# Mutating a nanobody against a BetI-type repressor protein

The target was a BetI-type transcriptional repressor C-terminal domain-containing protein from unclassified Kocuria.

Target sequence: MQRATDRIVALPSAGDAQQYALDVLMQLLPLDPHRRAELEVNIALVAEAPALPELVTIRNHAYQQLGEGCTRLVELLTGRPRDEHILHQARRLHALIDGLALHLLMQFPSEDSVWAIEILREELARIASETSA

Starting nanobody, numbered sequentially along the chain: QVKLEESGGGLVQAGRSLRLSCAASEHDSSINAMGWFRQAPGKERESVAVINIELGFISYADSVKGRFTISRDNAKKTLYLQMNSLKPEDTAVYYCAARYKPDWDRGSWGQGTQVTVSS

The predicted pose of the binder on its target:
Amino acid sequence: MQRATDRIVALPSAGDAQQYALDVLMQLLPLDPHRRAELEVNIALVAEAPALPELVTIRNHAYQQLGEGCTRLVELLTGRPRDEHILHQARRLHALIDGLALHLLMQFPSEDSVWAIEILREELARIASETSA
Amino acid sequence: QVKLEESGGGLVQAGRSLRLSCAASEHDSSINAMGWFRQAPGKERESVAVINIELGFISYADSVKGRFTISRDNAKKTLYLQMNSLKPEDTAVYYCAARYKPDWDRGSWGQGTQVTVSS
């Protein structure tokens, strides 16, 4: 999470909000050996946290940080301030990115990641289409 | 482009604290990140702490994690760097910067403030 955060902060801000959101969220997917190792560490943290209170705090802060990031991405994509609907979309996006990351981690090495990126791109486009008039 | 003015630098003993401030001349919605950079004599300028304003993520250089804290006051258009447990290695000119799309190449930079940490 911390290293992905560093990469996200370093990203250039593209003029297209959908492309920027995609670039940001792709930093969380296990698309190369480095990002794969980061995800494996984060999963181990989730598994071990119940036994170690300090790890619960770390896990919860990371979860909250990504949730806030997703909320801000939805606000950016829609041009709308957060309300109950925007927060729901943010929770949906958060769950999607975690699910895609897990599925990619479990693929055979010969399988590509294009399907996951396409799903993510489609969801970002769907969110952006919900702009208020 | 926004004008940036740093303050709060000075000479301080190792182990002590300083707080740097950076005042922005106006609100500019085109700014998507702000940060502190530093350059020690004979070295290249390096990132110290950056906040992505759009998403709220914060990045710190490894050498300052746990000691330095970046924060922002939107109402006053001011960026802060709280520097605790200062070391002689932190001696540098510190610059405030604001990033405009797409990257720091088009950013606004302050004139810098000297921080000197003595043993």

All structures and binding effects described here were computed, not measured.

1. The first variant, p.Glu54Ile + p.Phe57Tyr + p.Arg106Phe, had much lower predicted affinity than the starting nanobody, which remained the parent sequence. In the binder's CDR2 loop, Phe57 had rested against the target's helical residues Thr5, Ile8, Gln65 and Gly69, whereas Glu54 only grazed the target and Arg106 in CDR3 made no lasting contact. Tyrosine's extra hydroxyl may have fitted poorly at position 57, but the variant could not be placed reliably on the target, so its contacts were unknown.

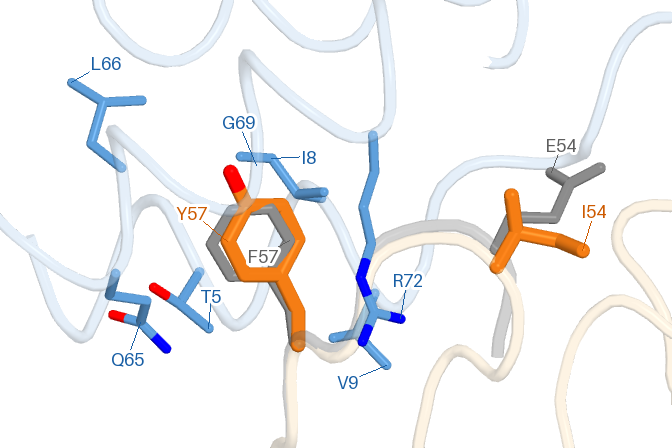
Binder mutations p.Phe57Tyr + p.Glu54Ile are overlaid on the parent pose, with old side chains gray, new ones orange and target residues, including Thr5, Ile8, Gln65 and Arg72, blue. These views use one predicted model apiece and draw its polar contacts as dashes; only those that persist from model to model count as bonds in the text.

2. With p.Leu55Val + p.Phe57Trp, predicted binding was far weaker, and the parent sequence was kept. The binder's Leu55 had nestled among target Tyr20, Val24, Arg72 and Leu73, a largely hydrophobic patch. No dependable complex emerged, but valine may have been too short for this patch, or tryptophan too large for the space Phe57 occupied.

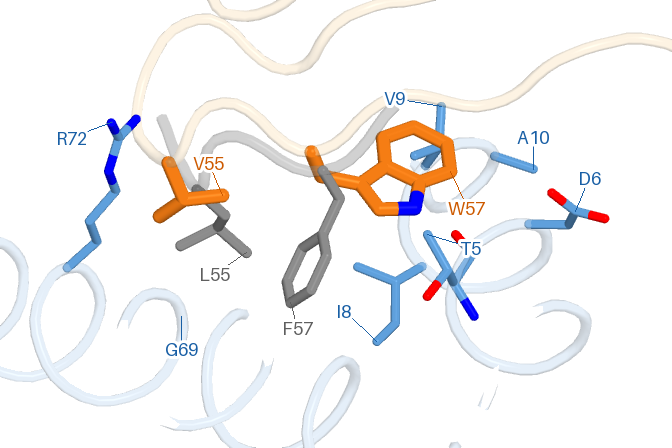
Mutations p.Phe57Trp + p.Leu55Val are superimposed on the parent pose near target Thr5, Ile8, Gly69 and Arg72.

3. The pair p.Phe57Asn + p.Lys101Asn was expected to reduce affinity sharply and was dropped. Lys101 in the binder's CDR3 had lain against Ser13 in a target loop. Small, polar asparagine offers neither lysine's reach nor phenylalanine's broad nonpolar face, so lost packing could explain why no clear binding mode was found.

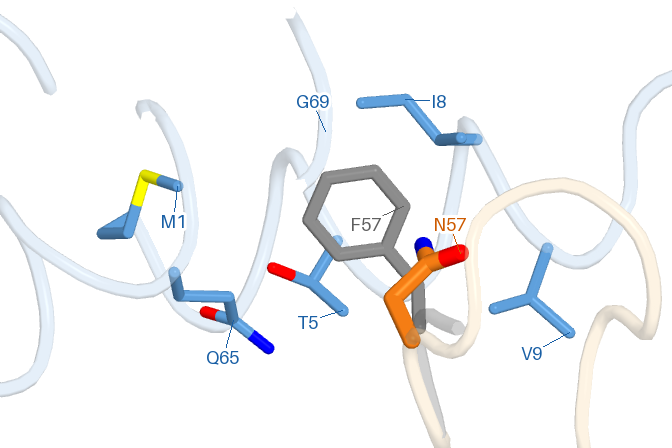
The p.Phe57Asn mutation is laid onto the parent pose beside target Thr5, Ile8, Gln65 and Gly69.

4. Predicted affinity was much lower for p.Phe57Leu + p.Arg99Asp + p.Pro102Ala, leaving the parent sequence unchanged. The binder's Arg99 had hydrogen-bonded to the backbone of target Val9 and Leu11, while its Pro102 only brushed target Pro12 and Ser13. Aspartate cannot donate hydrogen bonds as arginine does, and leucine covers less surface than phenylalanine. Either could have mattered, though the new contacts were uncertain.

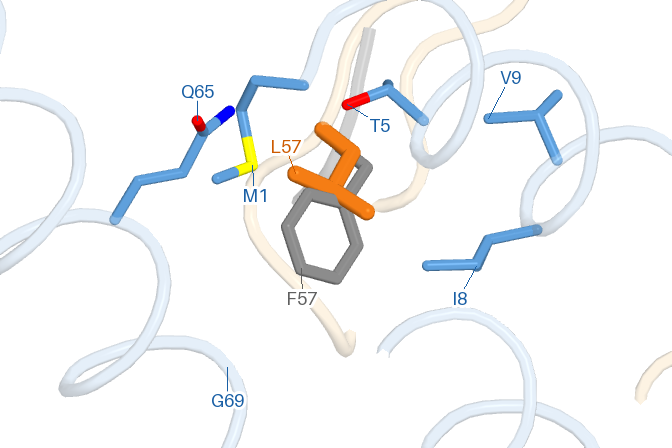
The p.Phe57Leu mutation is shown with target Thr5, Ile8, Val9, Gln65 and Gly69.

5. Combining p.Glu54His + p.Leu55Ile + p.Pro102Val made predicted binding far weaker, and the variant was set aside without a trustworthy pose. Of the binder residues replaced, only Leu55 had been closely packed against the target. Isoleucine is similarly hydrophobic but branches nearer the backbone, so shape may matter beside target Tyr20 and Val24, although the other mutations could also have contributed.

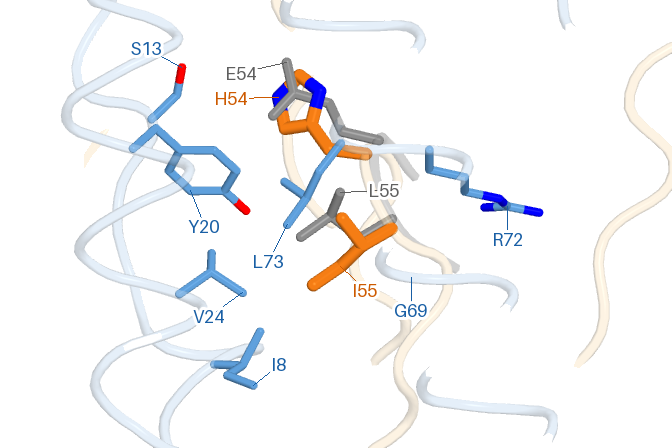
Mutations p.Leu55Ile + p.Glu54His appear among target Tyr20, Val24, Arg72 and Leu73.

6. The variant p.Glu54Phe + p.Ile58Lys was expected to reduce affinity greatly and was not retained. Both binder positions had been peripheral, with Glu54 skimming target Ser13, Tyr20 and Arg72, and Ile58 just reaching target Thr5 and Val9. These light contacts did not explain so large a loss, and the variant gave no reliable complex to inspect.

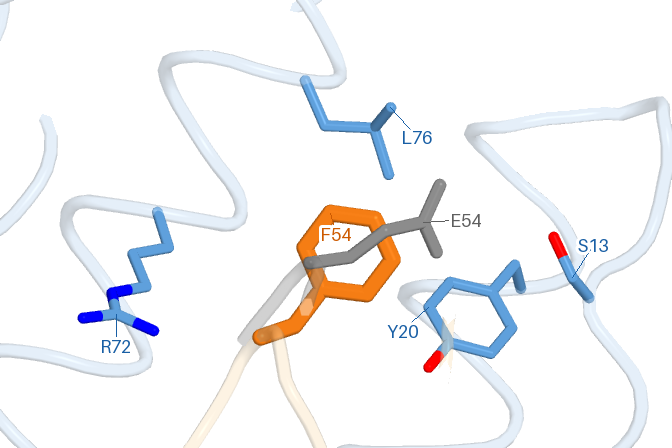
The p.Glu54Phe mutation is drawn with target Ser13, Tyr20, Arg72 and Leu76.

7. For p.Asn32Phe + p.Ile53Met, predicted affinity was far lower, so the parent sequence stayed. Asn32 in the binder's CDR1 had lightly touched target Ser13, and the binder's Ile53 had formed a backbone hydrogen bond with target Arg72. The new arrangement was unresolved. An aromatic ring may have crowded the target loop, or methionine may have shifted the CDR2 backbone.

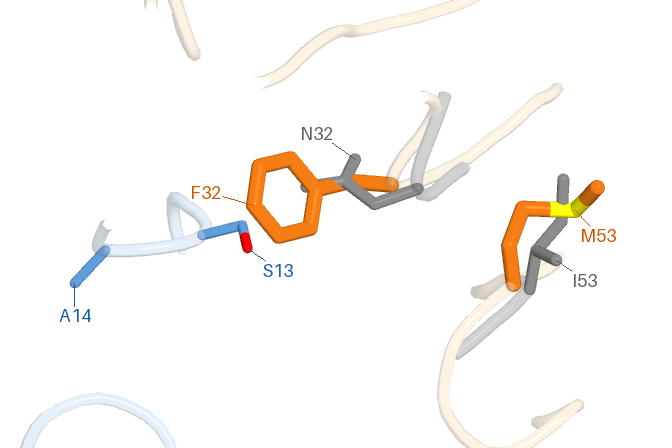
Mutations p.Asn32Phe + p.Ile53Met are overlaid on the parent pose with target Ser13 and Ala14.

8. Predicted binding was much weaker with p.Asn32Tyr + p.Pro102Leu, and neither mutation was carried forward. Both put larger side chains where the binder had only glanced off the target loop around Ser13. Crowding there was a plausible cause, though no convincing pose was available to confirm it.

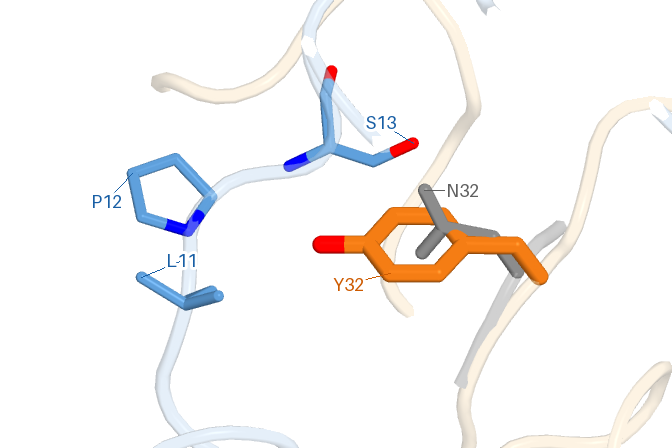
The p.Asn32Tyr mutation is superimposed on the parent pose beside target Leu11, Pro12 and Ser13.

9. The combination p.Asn52Asp + p.Leu55Arg + p.Arg99Ile had far lower predicted affinity and was discarded. The binder's Asn52 had hydrogen-bonded to target Tyr20, part of the patch that held Leu55. Charges at these two binder positions would probably be costly to bury, and isoleucine's side chain could not replace the bonds from Arg99 to the target backbone. Any of these might explain the lack of a well-defined complex.

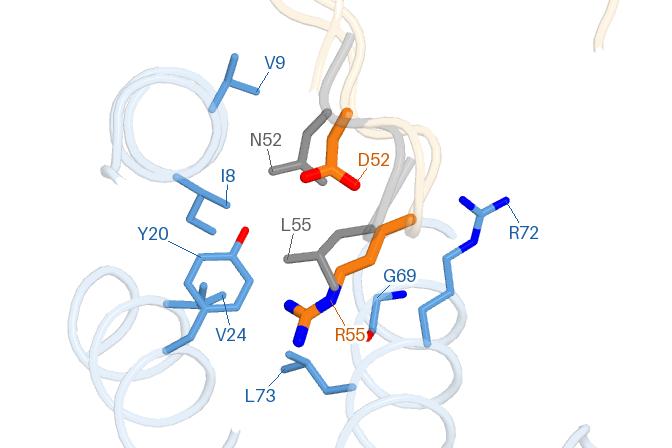
Mutations p.Leu55Arg + p.Asn52Asp are laid onto the parent pose among target Tyr20, Val24, Arg72 and Leu73.

10. A large reduction in affinity was expected from p.Asn52Phe + p.Ile53Thr + p.Lys101Asn, and the parent sequence stood. Phenylalanine at binder position 52 added bulk and removed the amide suited to bonding with target Tyr20. The other mutations may have disturbed contacts with target Arg72 and Ser13, but the variant's placement was too uncertain to tell.

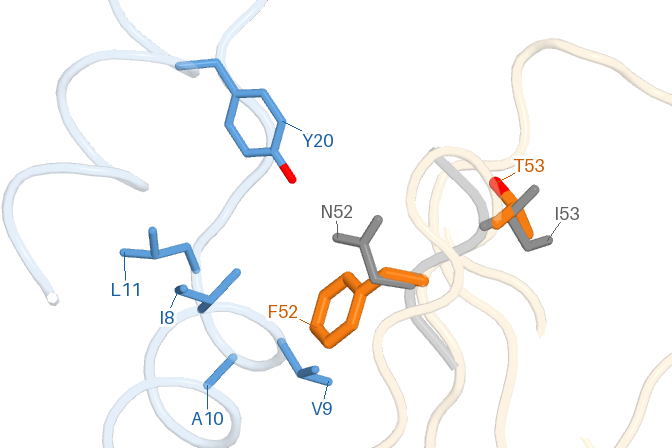
Mutations p.Asn52Phe + p.Ile53Thr are overlaid on the parent pose near target Val9, Leu11 and Tyr20.

11. With p.Glu54Tyr + p.Phe57Val, predicted affinity was much lower, and the pair was dropped. Valine kept binder position 57 hydrophobic but was probably too small to span target Thr5, Ile8, Gln65 and Gly69 as the ring had. The new contacts could not be established, and a cost from the tyrosine remained possible.

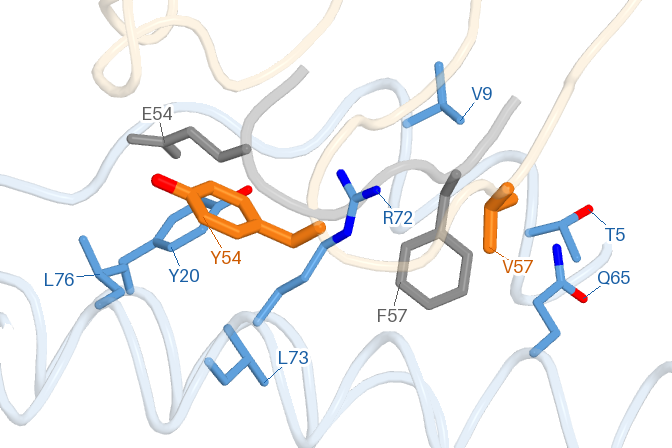
Mutations p.Phe57Val + p.Glu54Tyr are shown with target Thr5, Tyr20, Gln65 and Arg72.

12. The mutations p.Glu54Pro + p.Phe57Ile gave far weaker predicted binding and were not kept. Isoleucine lacks the flat face that Phe57 had presented to the target helices, while proline restricts the backbone and might have displaced the binder's neighboring Leu55. Without a credible pose, both explanations remained inferences.

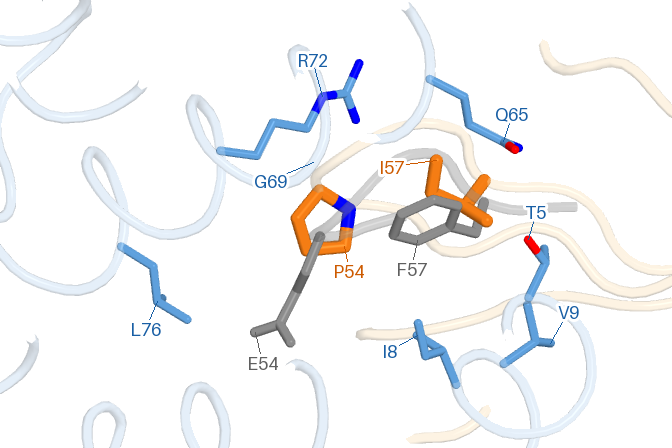
Mutations p.Phe57Ile + p.Glu54Pro are superimposed on the parent pose by target Thr5, Ile8, Gln65 and Arg72.

13. Affinity was predicted to be much lower for p.Leu55Ala + p.Phe57Tyr, so the parent sequence was retained. Alanine removed most of the side chain that had met target Tyr20, Val24, Arg72 and Leu73. Tyrosine again brought a hydroxyl to binder position 57, perhaps without a hydrogen-bond partner, and as in variant 1 no clear binding mode emerged.

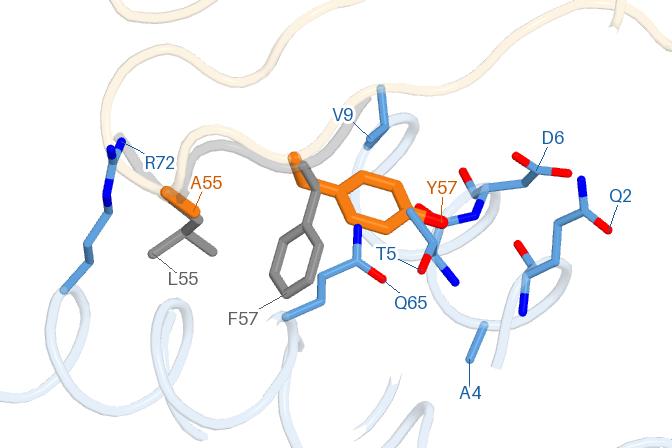
Mutations p.Phe57Tyr + p.Leu55Ala are laid onto the parent pose near target Thr5, Val9, Gln65 and Arg72.

14. The variant p.Ile53Thr + p.Glu54Gln + p.Ser59Leu was expected to reduce affinity severely and was set aside. The binder's Ser59 had sat against target Asp6 and Val9 and hydrogen-bonded to Asp6. Leucine has no hydroxyl to offer an acidic partner and needs more room, which may have contributed, although the variant could not be positioned with confidence.

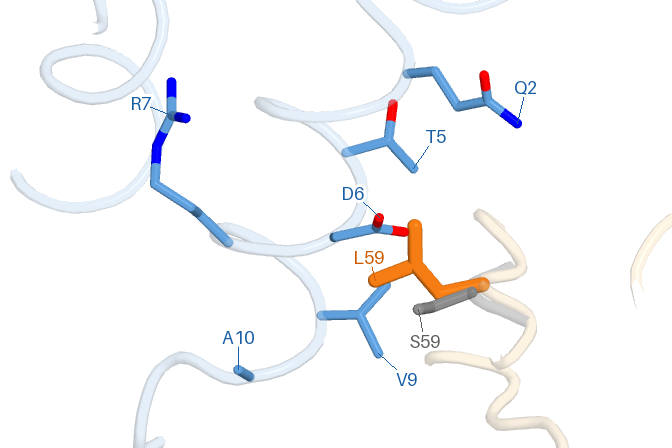
The p.Ser59Leu mutation is overlaid on the parent pose beside target Thr5, Asp6, Val9 and Ala10.

15. Predicted binding was far weaker after p.Lys101Leu + p.Pro102Arg, leaving the parent sequence as it was. Both binder positions had faced the target loop around Ser13. Branched leucine may have fitted there less well than flexible lysine, or arginine may have been too bulky. Even with the CDR2 sequence untouched, no reliable complex was obtained.

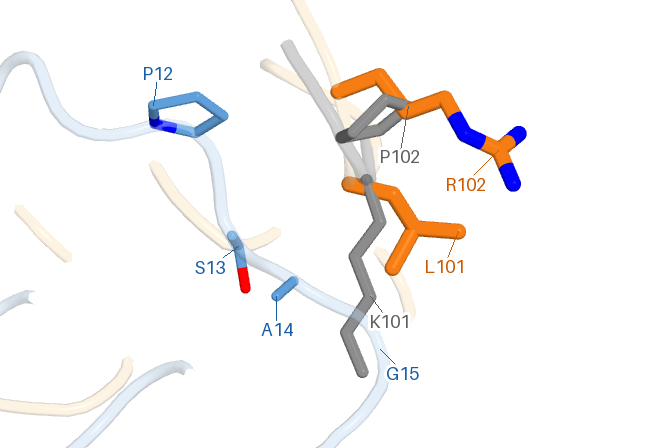
Mutations p.Lys101Leu + p.Pro102Arg are superimposed on the parent pose along target Pro12, Ser13, Ala14 and Gly15.

16. With p.Asn32Gln + p.Pro102Ala, predicted affinity was higher, and this variant became the parent sequence. Where the binder's Asn32 had only grazed target Ser13, Gln32 lay against Pro12 and Ser13 and hydrogen-bonded to the Ser13 backbone. Its extra methylene probably brought the amide within reach. The binder's Ala102 also settled against target Pro12, which proline had merely brushed. Elsewhere, binder Asn52 and Glu54 gained packing with target Val9 and Leu76, respectively, and binder Ile58 gained a backbone hydrogen bond with target Gln65. Neither mutation was tested alone, so the credit belonged to the pair.

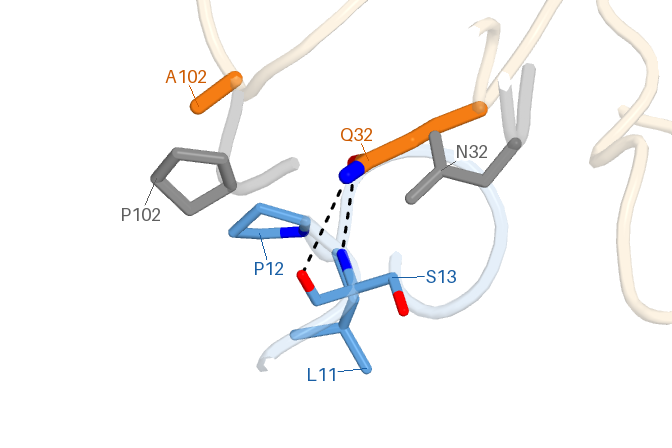
Mutations p.Asn32Gln + p.Pro102Ala are drawn with target Leu11, Pro12 and Ser13.

17. Adding p.Glu54Ile + p.Ala102Glu + p.Arg106Phe was expected to enhance affinity further, and all three entered the parent sequence. At binder position 102, packing on target Pro12 gave way to a hydrogen bond between the backbones of Glu102 and target Ser13, while the binder's Trp104 now leaned on Pro12. This suggested an adjustment of CDR3 more than a direct role for the charge. Ile54 lost the packing with target Leu76 and only skimmed Ser13, Tyr20 and Arg72, and Phe106, like the arginine before it, made no lasting contact. Both of these mutations had appeared in variant 1, which pointed to p.Phe57Tyr as the likelier problem there, though the backgrounds differed.

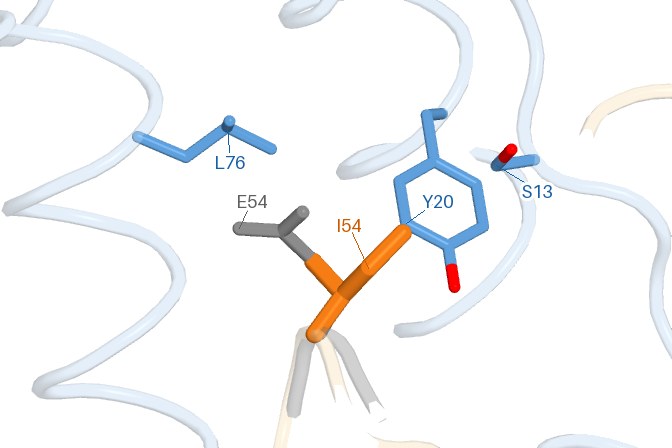
The p.Glu54Ile mutation appears with target Ser13, Tyr20 and Leu76.

18. For p.Phe57Met + p.Ser59Met + p.Lys101Leu, predicted binding was much weaker than for the updated parent sequence, which was kept. In that parent, Phe57 lay against target Leu66 as well as its original partners, Ser59 still bonded to target Asp6, and Lys101 scarcely reached target Ser13. Losing the rigid ring and the small hydroxyl side chain seemed the likeliest cause, but the new contacts could not be determined.

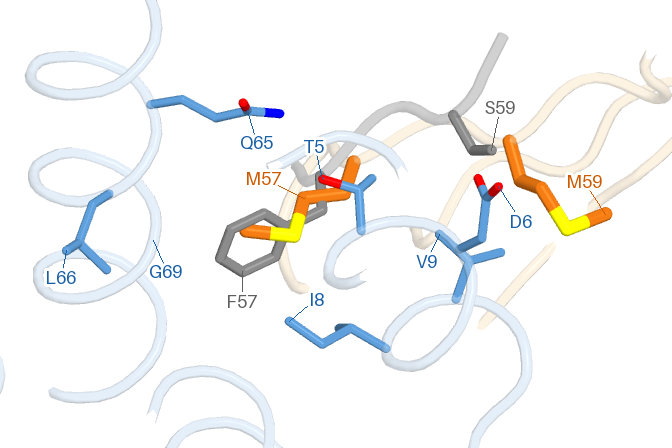
Mutations p.Phe57Met + p.Ser59Met are shown among target Thr5, Asp6, Val9, Gln65 and Leu66.

The best design overall was variant 17, with far higher predicted affinity than the starting nanobody and a confidently modelled interface. It differed from the start by p.Asn32Gln + p.Glu54Ile + p.Pro102Glu + p.Arg106Phe.

Final sequence: QVKLEESGGGLVQAGRSLRLSCAASEHDSSIQAMGWFRQAPGKERESVAVINIILGFISYADSVKGRFTISRDNAKKTLYLQMNSLKPEDTAVYYCAARYKEDWDFGSWGQGTQVTVSS

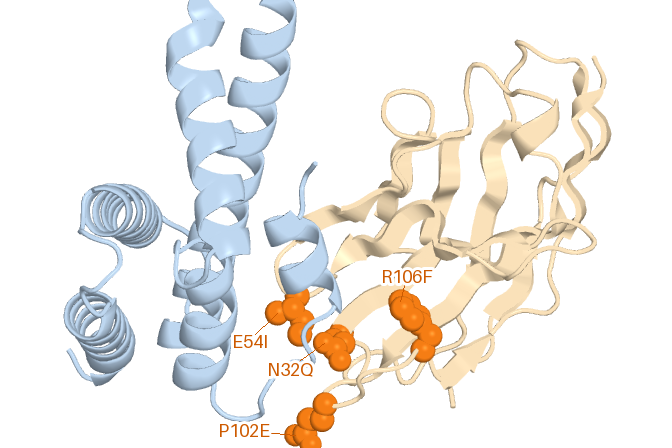
The whole final complex is shown with the target pale blue, the binder pale orange and the side chains that differ from the start as orange spheres.

Against this target, the predictions favored a hydrophobic CDR2 core resting on the helices: leucine at binder position 55 for target Tyr20, Val24, Arg72 and Leu73, phenylalanine at 57 for target Thr5, Ile8, Gln65, Leu66 and Gly69, and valine at 50 for target Val9. Around it they favored hydrogen-bonding side chains, with the binder's Asn52 meeting target Tyr20, its small Ser59 meeting Asp6 and its long Arg99 reaching the Val9 backbone. Binder Ile53 and Ile58 added backbone hydrogen bonds with target Arg72 and Gln65.

The predicted gains coincided with closer contact at the target's Pro12 and Ser13, through glutamine at binder position 32, alanine or glutamate at 102, and the ring of Trp104. The predictions argued against replacing Leu55 or Phe57, even with close relatives, and against changing Asn52, Ile53, Ser59 or Arg99. Variants with an aromatic residue at 32, lysine at 58, asparagine or leucine at 101, or valine, leucine or arginine at 102 also fared poorly. Because mutations always came in groups, each single-position preference was an inference, but together the predictions favored preserving the CDR2 core while adding hydrogen bonds to the backbone of the neighboring target loop.